# Changing a minibinder against a bacterial VOC domain-containing protein

Target sequence: MIKKIEHVNITVSNIEESCDFYFKLFGFEKKWEGTAVAEIGKVRACHVGLGDIYLSFFEAEKTGKYKPNYGINGVNHFAFVVDNLSEYRKKLNKLNINIHIDEDYDPGLRIYFYDPNGVEIELVEY

Starting binder sequence: GKEYNSNFKVYLDGKTLEQVTKELVRQNVSEAKIIEVGKIWAEDMGLSTDSVEAEVKVYVAKYEAQ

Here is the predicted structure of the unmutated complex.
Amino acid sequence: MIKKIEHVNITVSNIEESCDFYFKLFGFEKKWEGTAVAEIGKVRACHVGLGDIYLSFFEAEKTGKYKPNYGINGVNHFAFVVDNLSEYRKKLNKLNINIHIDEDYDPGLRIYFYDPNGVEIELVEY
Amino acid sequence: GKEYNSNFKVYLDGKTLEQVTKELVRQNVSEAKIIEVGKIWAEDMGLSTDSVEAEVKVYVAKYEAQ
Repeated sequence: MIKKIEHVNITVSNIEESCDFYFKLFGFEKKWEGTAVAEIGKVRACHVGLGDIYLSFFEAEKTGKYKPNYGINGVNHFAFVVDNLSEYRKKLNKLNINIHIDEDYDPGLRIYFYDPNGVEIELVEY
Repeated sequence: GKEYNSNFKVYLDGKTLEQVTKELVRQNVSEAKIIEVGKIWAEDMGLSTDSVEAEVKVYVAKYEAQ
């Protein structure tokens, strides 16, 4: 039986910037860092999260710009359930991060914004 | 011809060249590509790359026989 999503791996343009973003917004703490080699060459690696879930960041020497494309098969966004969505609206506004969708999508209130890498994040309160 | 895995990944931290090679053999990565990774490993460790090819060839032979 599947229990949870253990992690999501994201290519990032700058590990320090992404770690700072997720720490300031969600309190995600650095769990591990290191170096990997993949087909694209040497990458810096970092894991940030809370409890037993995390995001895995790979920073390669060169990356392209990313934007979700709902017209192409693939991943569009991922979502976190939060206790108090209004506190996140305040935090995002204070950080000058645009909320491009803020709707009541049954079930739950939902907001959408982009991380520094163009990854779309959804927050939902039930 | 043998088809090799071009979608591989290995973490370097705390590993010897033998351990890196073993993992990549198990992932079905070509010897040529493993030598390339081994040179990156050596540079990351602050070591010379001069013996990497020879060492990798020995380790590939060892673990491909298993």

Every structure and outcome here is a model's prediction, and none has been tested experimentally.

## Step 1

Would binder Phe8 to Leu with Lys9 to Pro be expected to mature affinity?

Prediction: No, it erodes affinity.

In the parent, the best design so far, loop residue Phe8 rests against target Val37, Ala38 and Glu39, while Lys9, in the first strand, meets target Phe58. The variant cannot be placed reliably, so the cause is unclear.

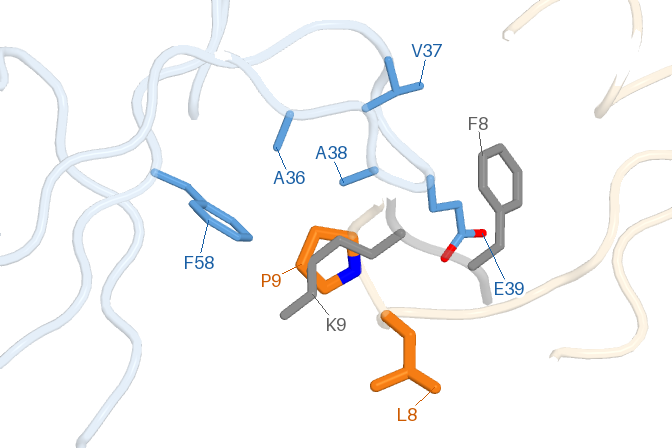
Phe8 to Leu and Lys9 to Pro near target Val37, Ala38, Glu39 and Phe58, with old side chains gray, new ones orange and target residues blue. Dashes in these pictures mark polar contacts in a single prediction; only those that persist from model to model count as bonds in the text.

## Step 2

Is binder Ser6 to Gln with Tyr11 to Gly beneficial, detrimental or neutral?

Prediction: Detrimental.

Loop residue Ser6 only grazes target Glu39, but strand residue Tyr11 lies against target Trp32, Ala36 and Phe58. No dependable complex emerges. Losing that ring is the likelier cause, since glycine offers these nonpolar neighbours no side chain.

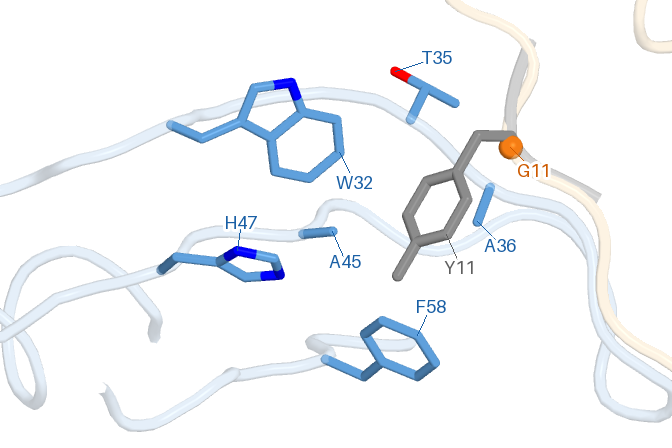
Tyr11 to Gly near target Trp32, Ala36 and Phe58.

## Step 3

Suppose binder Asp13 to Asn and Val60 to Met are swapped in. Is that a predicted upgrade for binding?

Prediction: No, more of a wash.

Like Asp13, the similarly shaped Asn touches target Gly34 from its loop and hydrogen-bonds to the target Thr35 backbone, so the charge seems dispensable. It also reaches target Trp32 and the Glu33 backbone. Neither residue at position 60, in the third helix, makes lasting target contact.

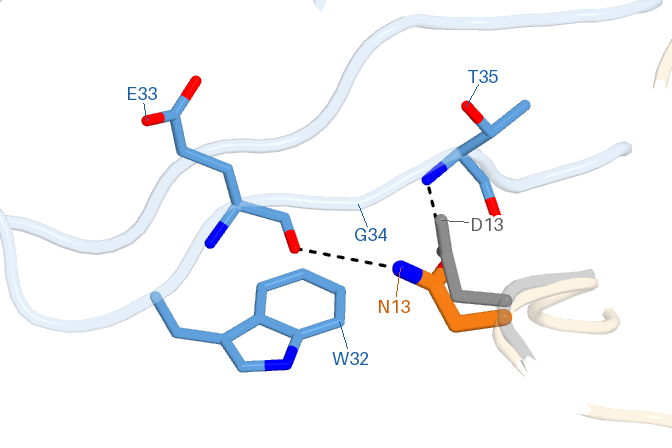
Asp13 to Asn near target Trp32, Glu33, Gly34 and Thr35.

## Step 4

Does binder Phe8 to His with Lys9 to Pro improve modelled recognition of the target?

Prediction: No, recognition is about the same.

His8 gives up the phenyl ring's contacts, while Pro9 keeps target Phe58 and adds Ala38 and Val43. Binder Ser6 now meets target Ile40, and binder Asn7 meets target Ala38 and the Glu39 backbone. However, binder Asp13 loses its contacts and Asp44 its salt bridge to target Lys42. Gains and losses appear to cancel.

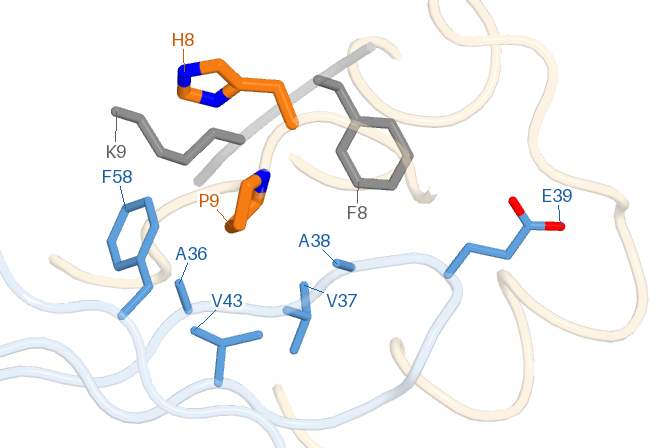
Phe8 to His and Lys9 to Pro near target Ala38, Glu39, Val43 and Phe58.

## Step 5

Is predicted binding worse or better with binder Val10 to Thr and Tyr11 to Ala?

Prediction: Worse.

The parent's strand residue Val10 forms a backbone hydrogen bond with target Val37. The variant's position is uncertain. Threonine could keep that bond, so suspicion falls on alanine, which is too small to replace the Tyr11 ring.

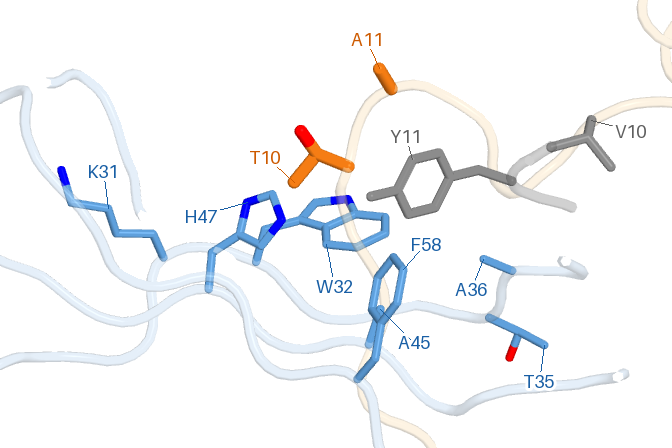
Val10 to Thr and Tyr11 to Ala, laid onto the parent's pose near target Trp32, Ala36 and Phe58.

## Step 6

Does binder Tyr11 to Phe, with Ile40 to Met and Asp44 to Lys, improve on the parent's predicted binding?

Prediction: No, it is a step backward.

In the parent's second helix, Ile40 touches target Val37 and Lys42, and Asp44 pairs with that lysine. The variant finds no convincing fit. Lys44 may repel target Lys42, but the reshaped residue 40 or the missing hydroxyl at 11 could also matter.

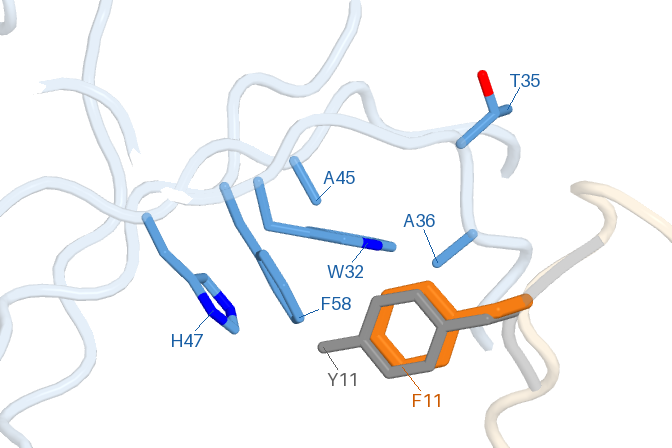
Tyr11 to Phe near target Trp32, Ala36 and Phe58.

## Step 7

Would binder Phe8 to Leu, Asp13 to Glu and Asp44 to Thr be expected to mature affinity?

Prediction: No, they erode it.

No trustworthy arrangement emerges. Together the changes remove the ring beside target Ala38, lengthen the side chain near target Thr35 and take away the charge facing target Lys42. Any of these could contribute.

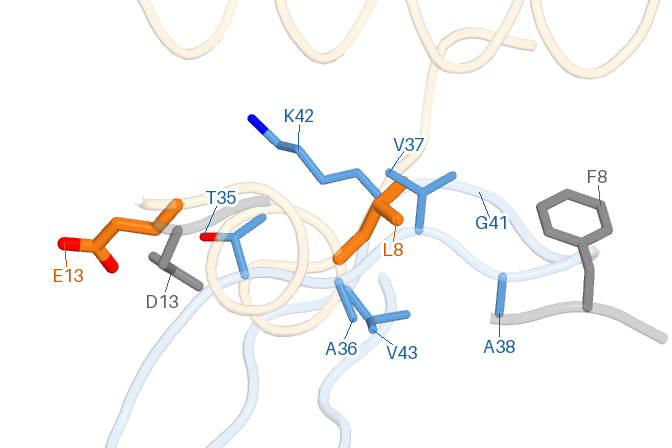
Phe8 to Leu and Asp13 to Glu, laid onto the parent's pose near target Thr35, Val37 and Ala38.

## Step 8

Which label fits binder Ser6 to Asp with Asp44 to Glu: beneficial, detrimental or neutral?

Prediction: Neutral.

Asp6, like serine, only brushes target Glu39. Glu44 keeps the salt bridge and lays its longer chain against target Lys42, while binder Leu12 loses its packing against target Thr35. Either acid seems to suit position 44.

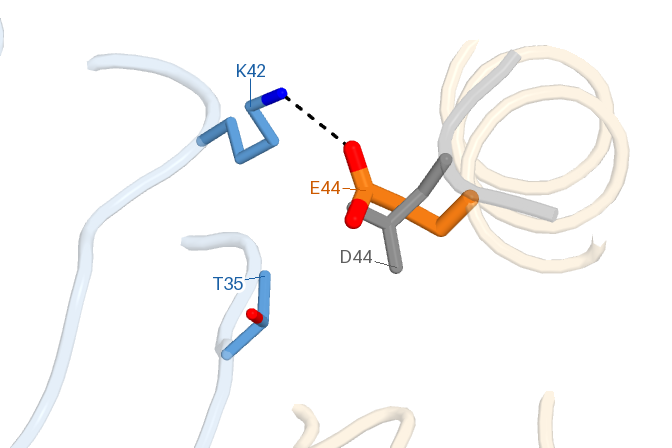
Asp44 to Glu near target Thr35 and Lys42.

## Step 9

Suppose binder Asn5 to Ser and Lys9 to Leu are swapped in. Is that a predicted upgrade for binding?

Prediction: Yes, a large upgrade.

Loop position 5 has no persistent target contact before or after. Leu9 meets target Phe58 just as lysine does, so the list of partners does not explain the gain. An uncharged, greasy side chain plausibly suits that ring better, though Ser5 may contribute. This variant becomes the parent.

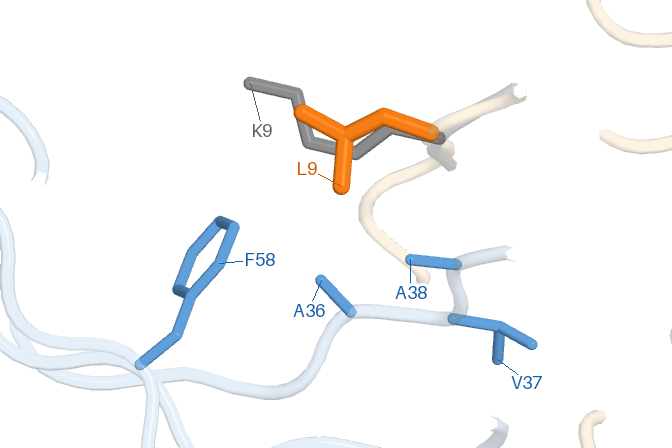
Lys9 to Leu near target Ala36 and Phe58.

## Step 10

Does binder Tyr11 to Val with Asp13 to Gln improve modelled recognition?

Prediction: No, recognition worsens sharply.

Val11 keeps target Trp32 but loses Ala36 and Phe58. Gln13 touches target Trp32 and Gly34, as Asp13 does in this parent, but loses the hydrogen bond to the Thr35 backbone. Valine seems too short to span its patch, and glutamine may be too long for that bond.

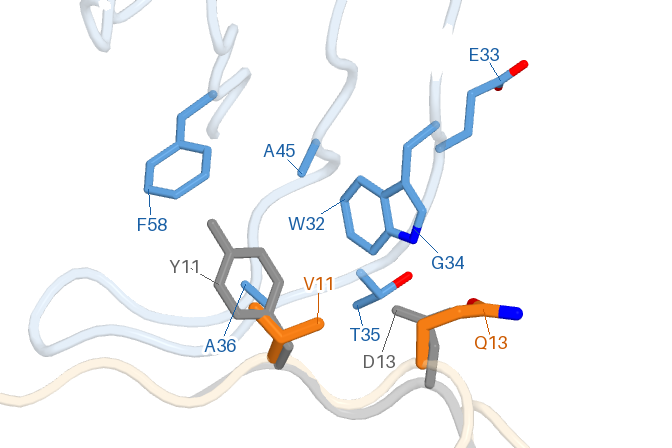
Tyr11 to Val and Asp13 to Gln near target Trp32, Gly34, Thr35 and Phe58.

## Step 11

Is predicted binding worse or better with binder Tyr11 to Leu and Leu12 to Phe?

Prediction: Much worse.

The parent's loop residue Leu12 makes a backbone hydrogen bond with target Thr35 and nestles against Thr35 and Val37. The variant has no reliable placement. Leucine may cover the Tyr11 patch poorly, and a bulkier residue 12 may fit less well.

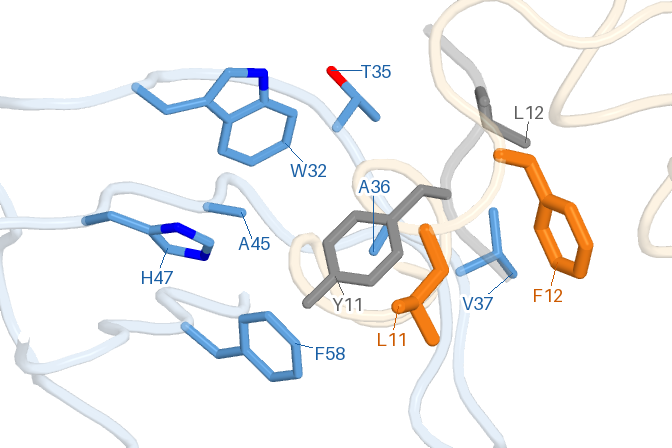
Tyr11 to Leu and Leu12 to Phe, laid onto the parent's pose near target Trp32, Thr35, Val37 and Phe58.

## Step 12

Does binder Phe8 to Leu with Val10 to Ala improve on the parent's predicted binding?

Prediction: No, it is a long step backward.

The model cannot settle on a complex. Leucine offers target Val37, Ala38 and Glu39 less surface, and alanine favors strands less than valine, which may loosen the backbone pairing with target Val37.

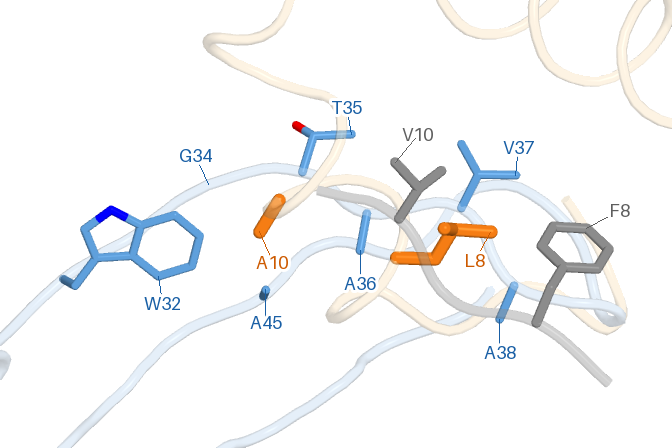
Phe8 to Leu and Val10 to Ala, laid onto the parent's pose near target Ala36, Val37 and Ala38.

## Step 13

Would binder Phe8 to Leu, Asp13 to Leu and Asp44 to Asn be expected to mature affinity?

Prediction: No, they erode it severely.

The docking is again uncertain. The Leu13 side chain cannot hydrogen-bond to target Thr35. Asp44, which now also touches that threonine, loses the charge that pairs with target Lys42. These effects cannot be separated from the loss of the Phe8 ring.

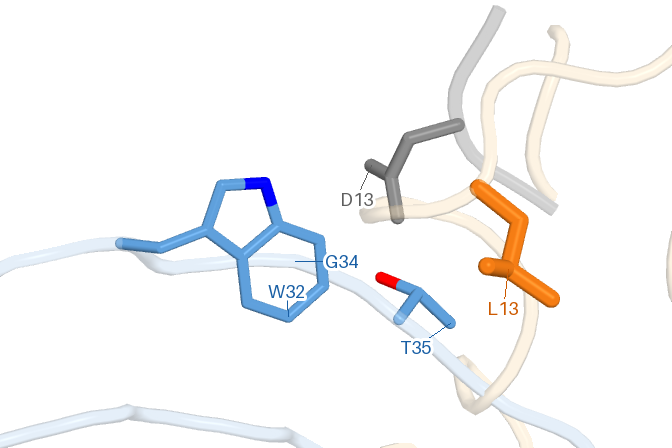
Asp13 to Leu, laid onto the parent's pose near target Trp32, Gly34 and Thr35.

## Step 14

Are binder Asn7 to His, Val37 to Ala and Asp44 to Glu together beneficial, detrimental or neutral?

Prediction: Beneficial.

Where loop residue Asn7 only skims target Glu39, histidine leans against it and forms a hydrogen bond. Binder Ala37, in the second helix, still touches target Val37. Glu44 keeps target Thr35 and the salt bridge, and adds packing against Lys42. Given the neutral result with Glu44 in step 8, His7 is a plausible but unproven contributor. All three changes enter the parent.

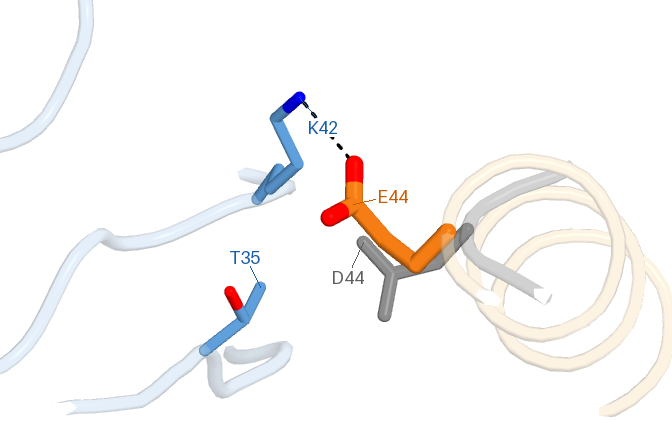
Asp44 to Glu near target Thr35 and Lys42.

## Step 15

Suppose binder Leu12 to Phe, Asp13 to Leu and Glu44 to Asp are swapped in. Is that a predicted upgrade for binding?

Prediction: No, a large downgrade.

Phe12 keeps leucine's contacts and adds target Ala36, but binder Ile40 loses target Val37. Leu13 trades target Gly34 and the Thr35 hydrogen bond for Trp32. Asp44 retains the salt bridge with less packing. The missing hydrogen bond and crowding by Phe12 are both possible causes.

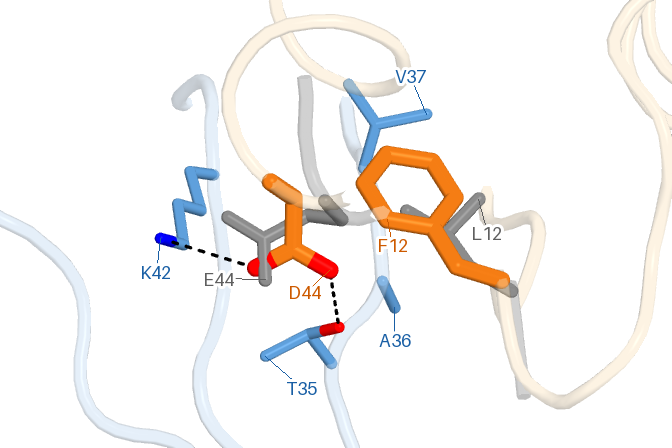
Leu12 to Phe and Glu44 to Asp near target Thr35, Ala36, Val37 and Lys42.

## Step 16

Do binder Leu9 to Phe, Tyr11 to Leu and Asp13 to Ser improve modelled recognition?

Prediction: No, recognition worsens greatly.

Phe9 keeps target Phe58, and both it and binder Leu12 gain target Ala36. Leu11, however, retains only target Trp32, and Ser13 merely grazes target Gly34 and Thr35, without the hydrogen bond. These losses echo step 10 and apparently outweigh the gains.

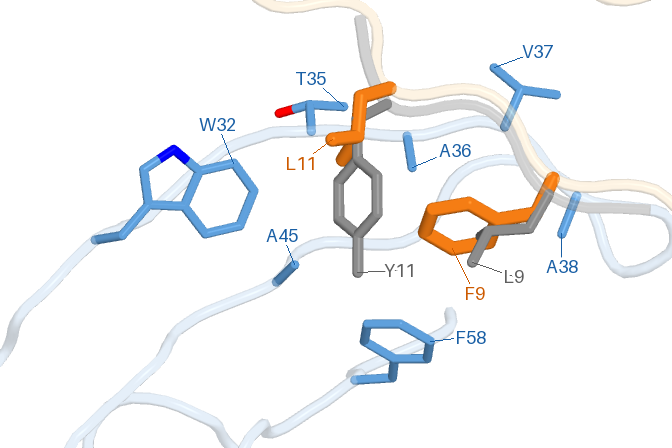
Leu9 to Phe and Tyr11 to Leu near target Trp32, Ala36 and Phe58.

## Step 17

Is predicted binding worse or better with binder Ser6 to Asp and Met45 to Gln?

Prediction: Better.

Position 6 still only brushes target Glu39, and position 45, in the second helix, has no lasting target contact either way. The contacts do not explain this gain. Both changes carry forward into the parent.

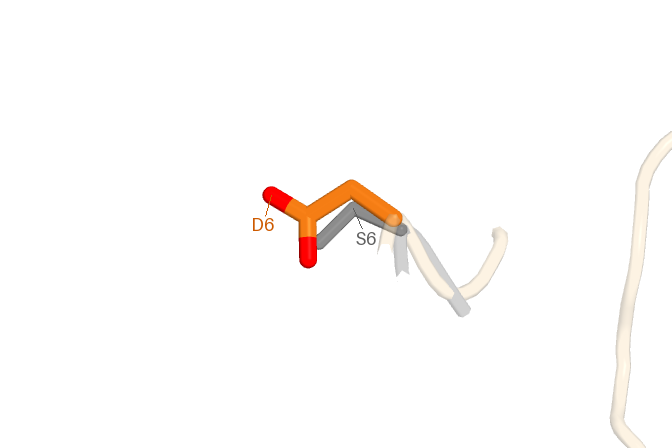
Ser6 to Asp, with no target residue close enough to be drawn.

## Step 18

Does binder Phe8 to Glu with Leu9 to Thr improve on the parent's predicted binding?

Prediction: No, it is a major step backward.

Besides its packing, the parent's Phe8 now hydrogen-bonds through its backbone to target Glu39. The variant yields no credible complex. Glu8 may repel that acid, and Thr9 offers target Phe58 less nonpolar surface.

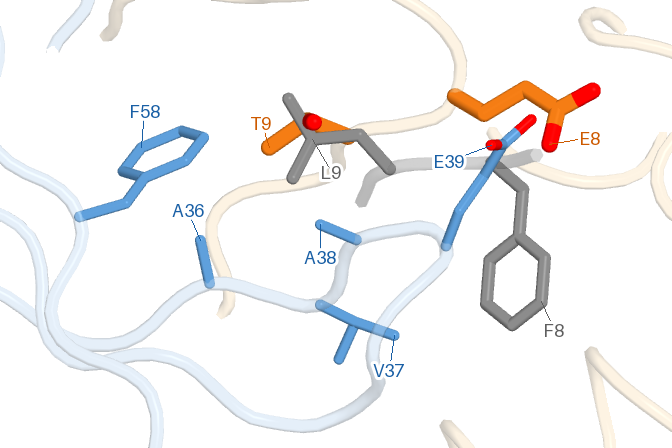
Phe8 to Glu and Leu9 to Thr near target Val37, Ala38, Glu39 and Phe58.

## The final design and what the target favors

The best design comes from step 17. It has a confidently modelled interface and is predicted to bind far better than the start. It carries Asn5 to Ser, Ser6 to Asp, Asn7 to His, Lys9 to Leu, Val37 to Ala, Asp44 to Glu and Met45 to Gln.

Final binder sequence: GKEYSDHFLVYLDGKTLEQVTKELVRQNVSEAKIIEAGKIWAEEQGLSTDSVEAEVKVYVAKYEAQ

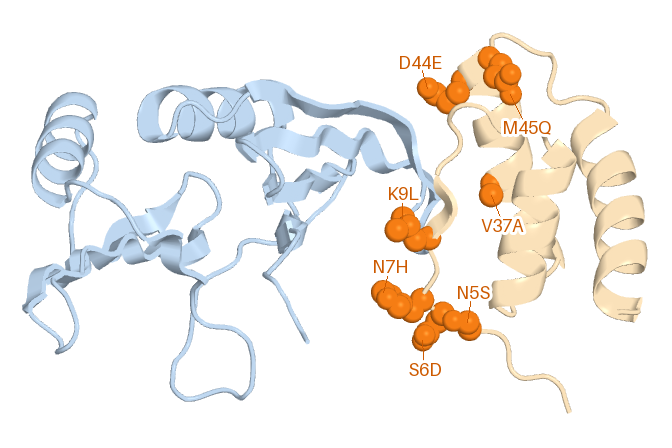
The final complex, with the target pale blue, the binder pale orange and side chains that differ from the start as orange spheres.

The predictions favor an interface built on binder residues 7 to 13, with Val10 and Leu12 pairing their backbones with target Val37 and Thr35. They favor leucine at binder position 9 against target Phe58, and tyrosine at 11 spanning target Trp32, Ala36 and Phe58. Position 13 suits a short polar side chain, Asp or Asn, that hydrogen-bonds to the target backbone. Binder His7 and Phe8 engage the target around Glu39. From the second helix, nonpolar Ala37 and Ile40 cover target Val37, while an acid at 44 meets target Lys42.

The predictions disfavor variants that replace Tyr11 or Val10, put Leu or Glu at 8, enlarge Leu12, lose the hydrogen bond at 13 through substitution, or remove the acid at 44. Every step combines changes, so these preferences are inferred from patterns across variants.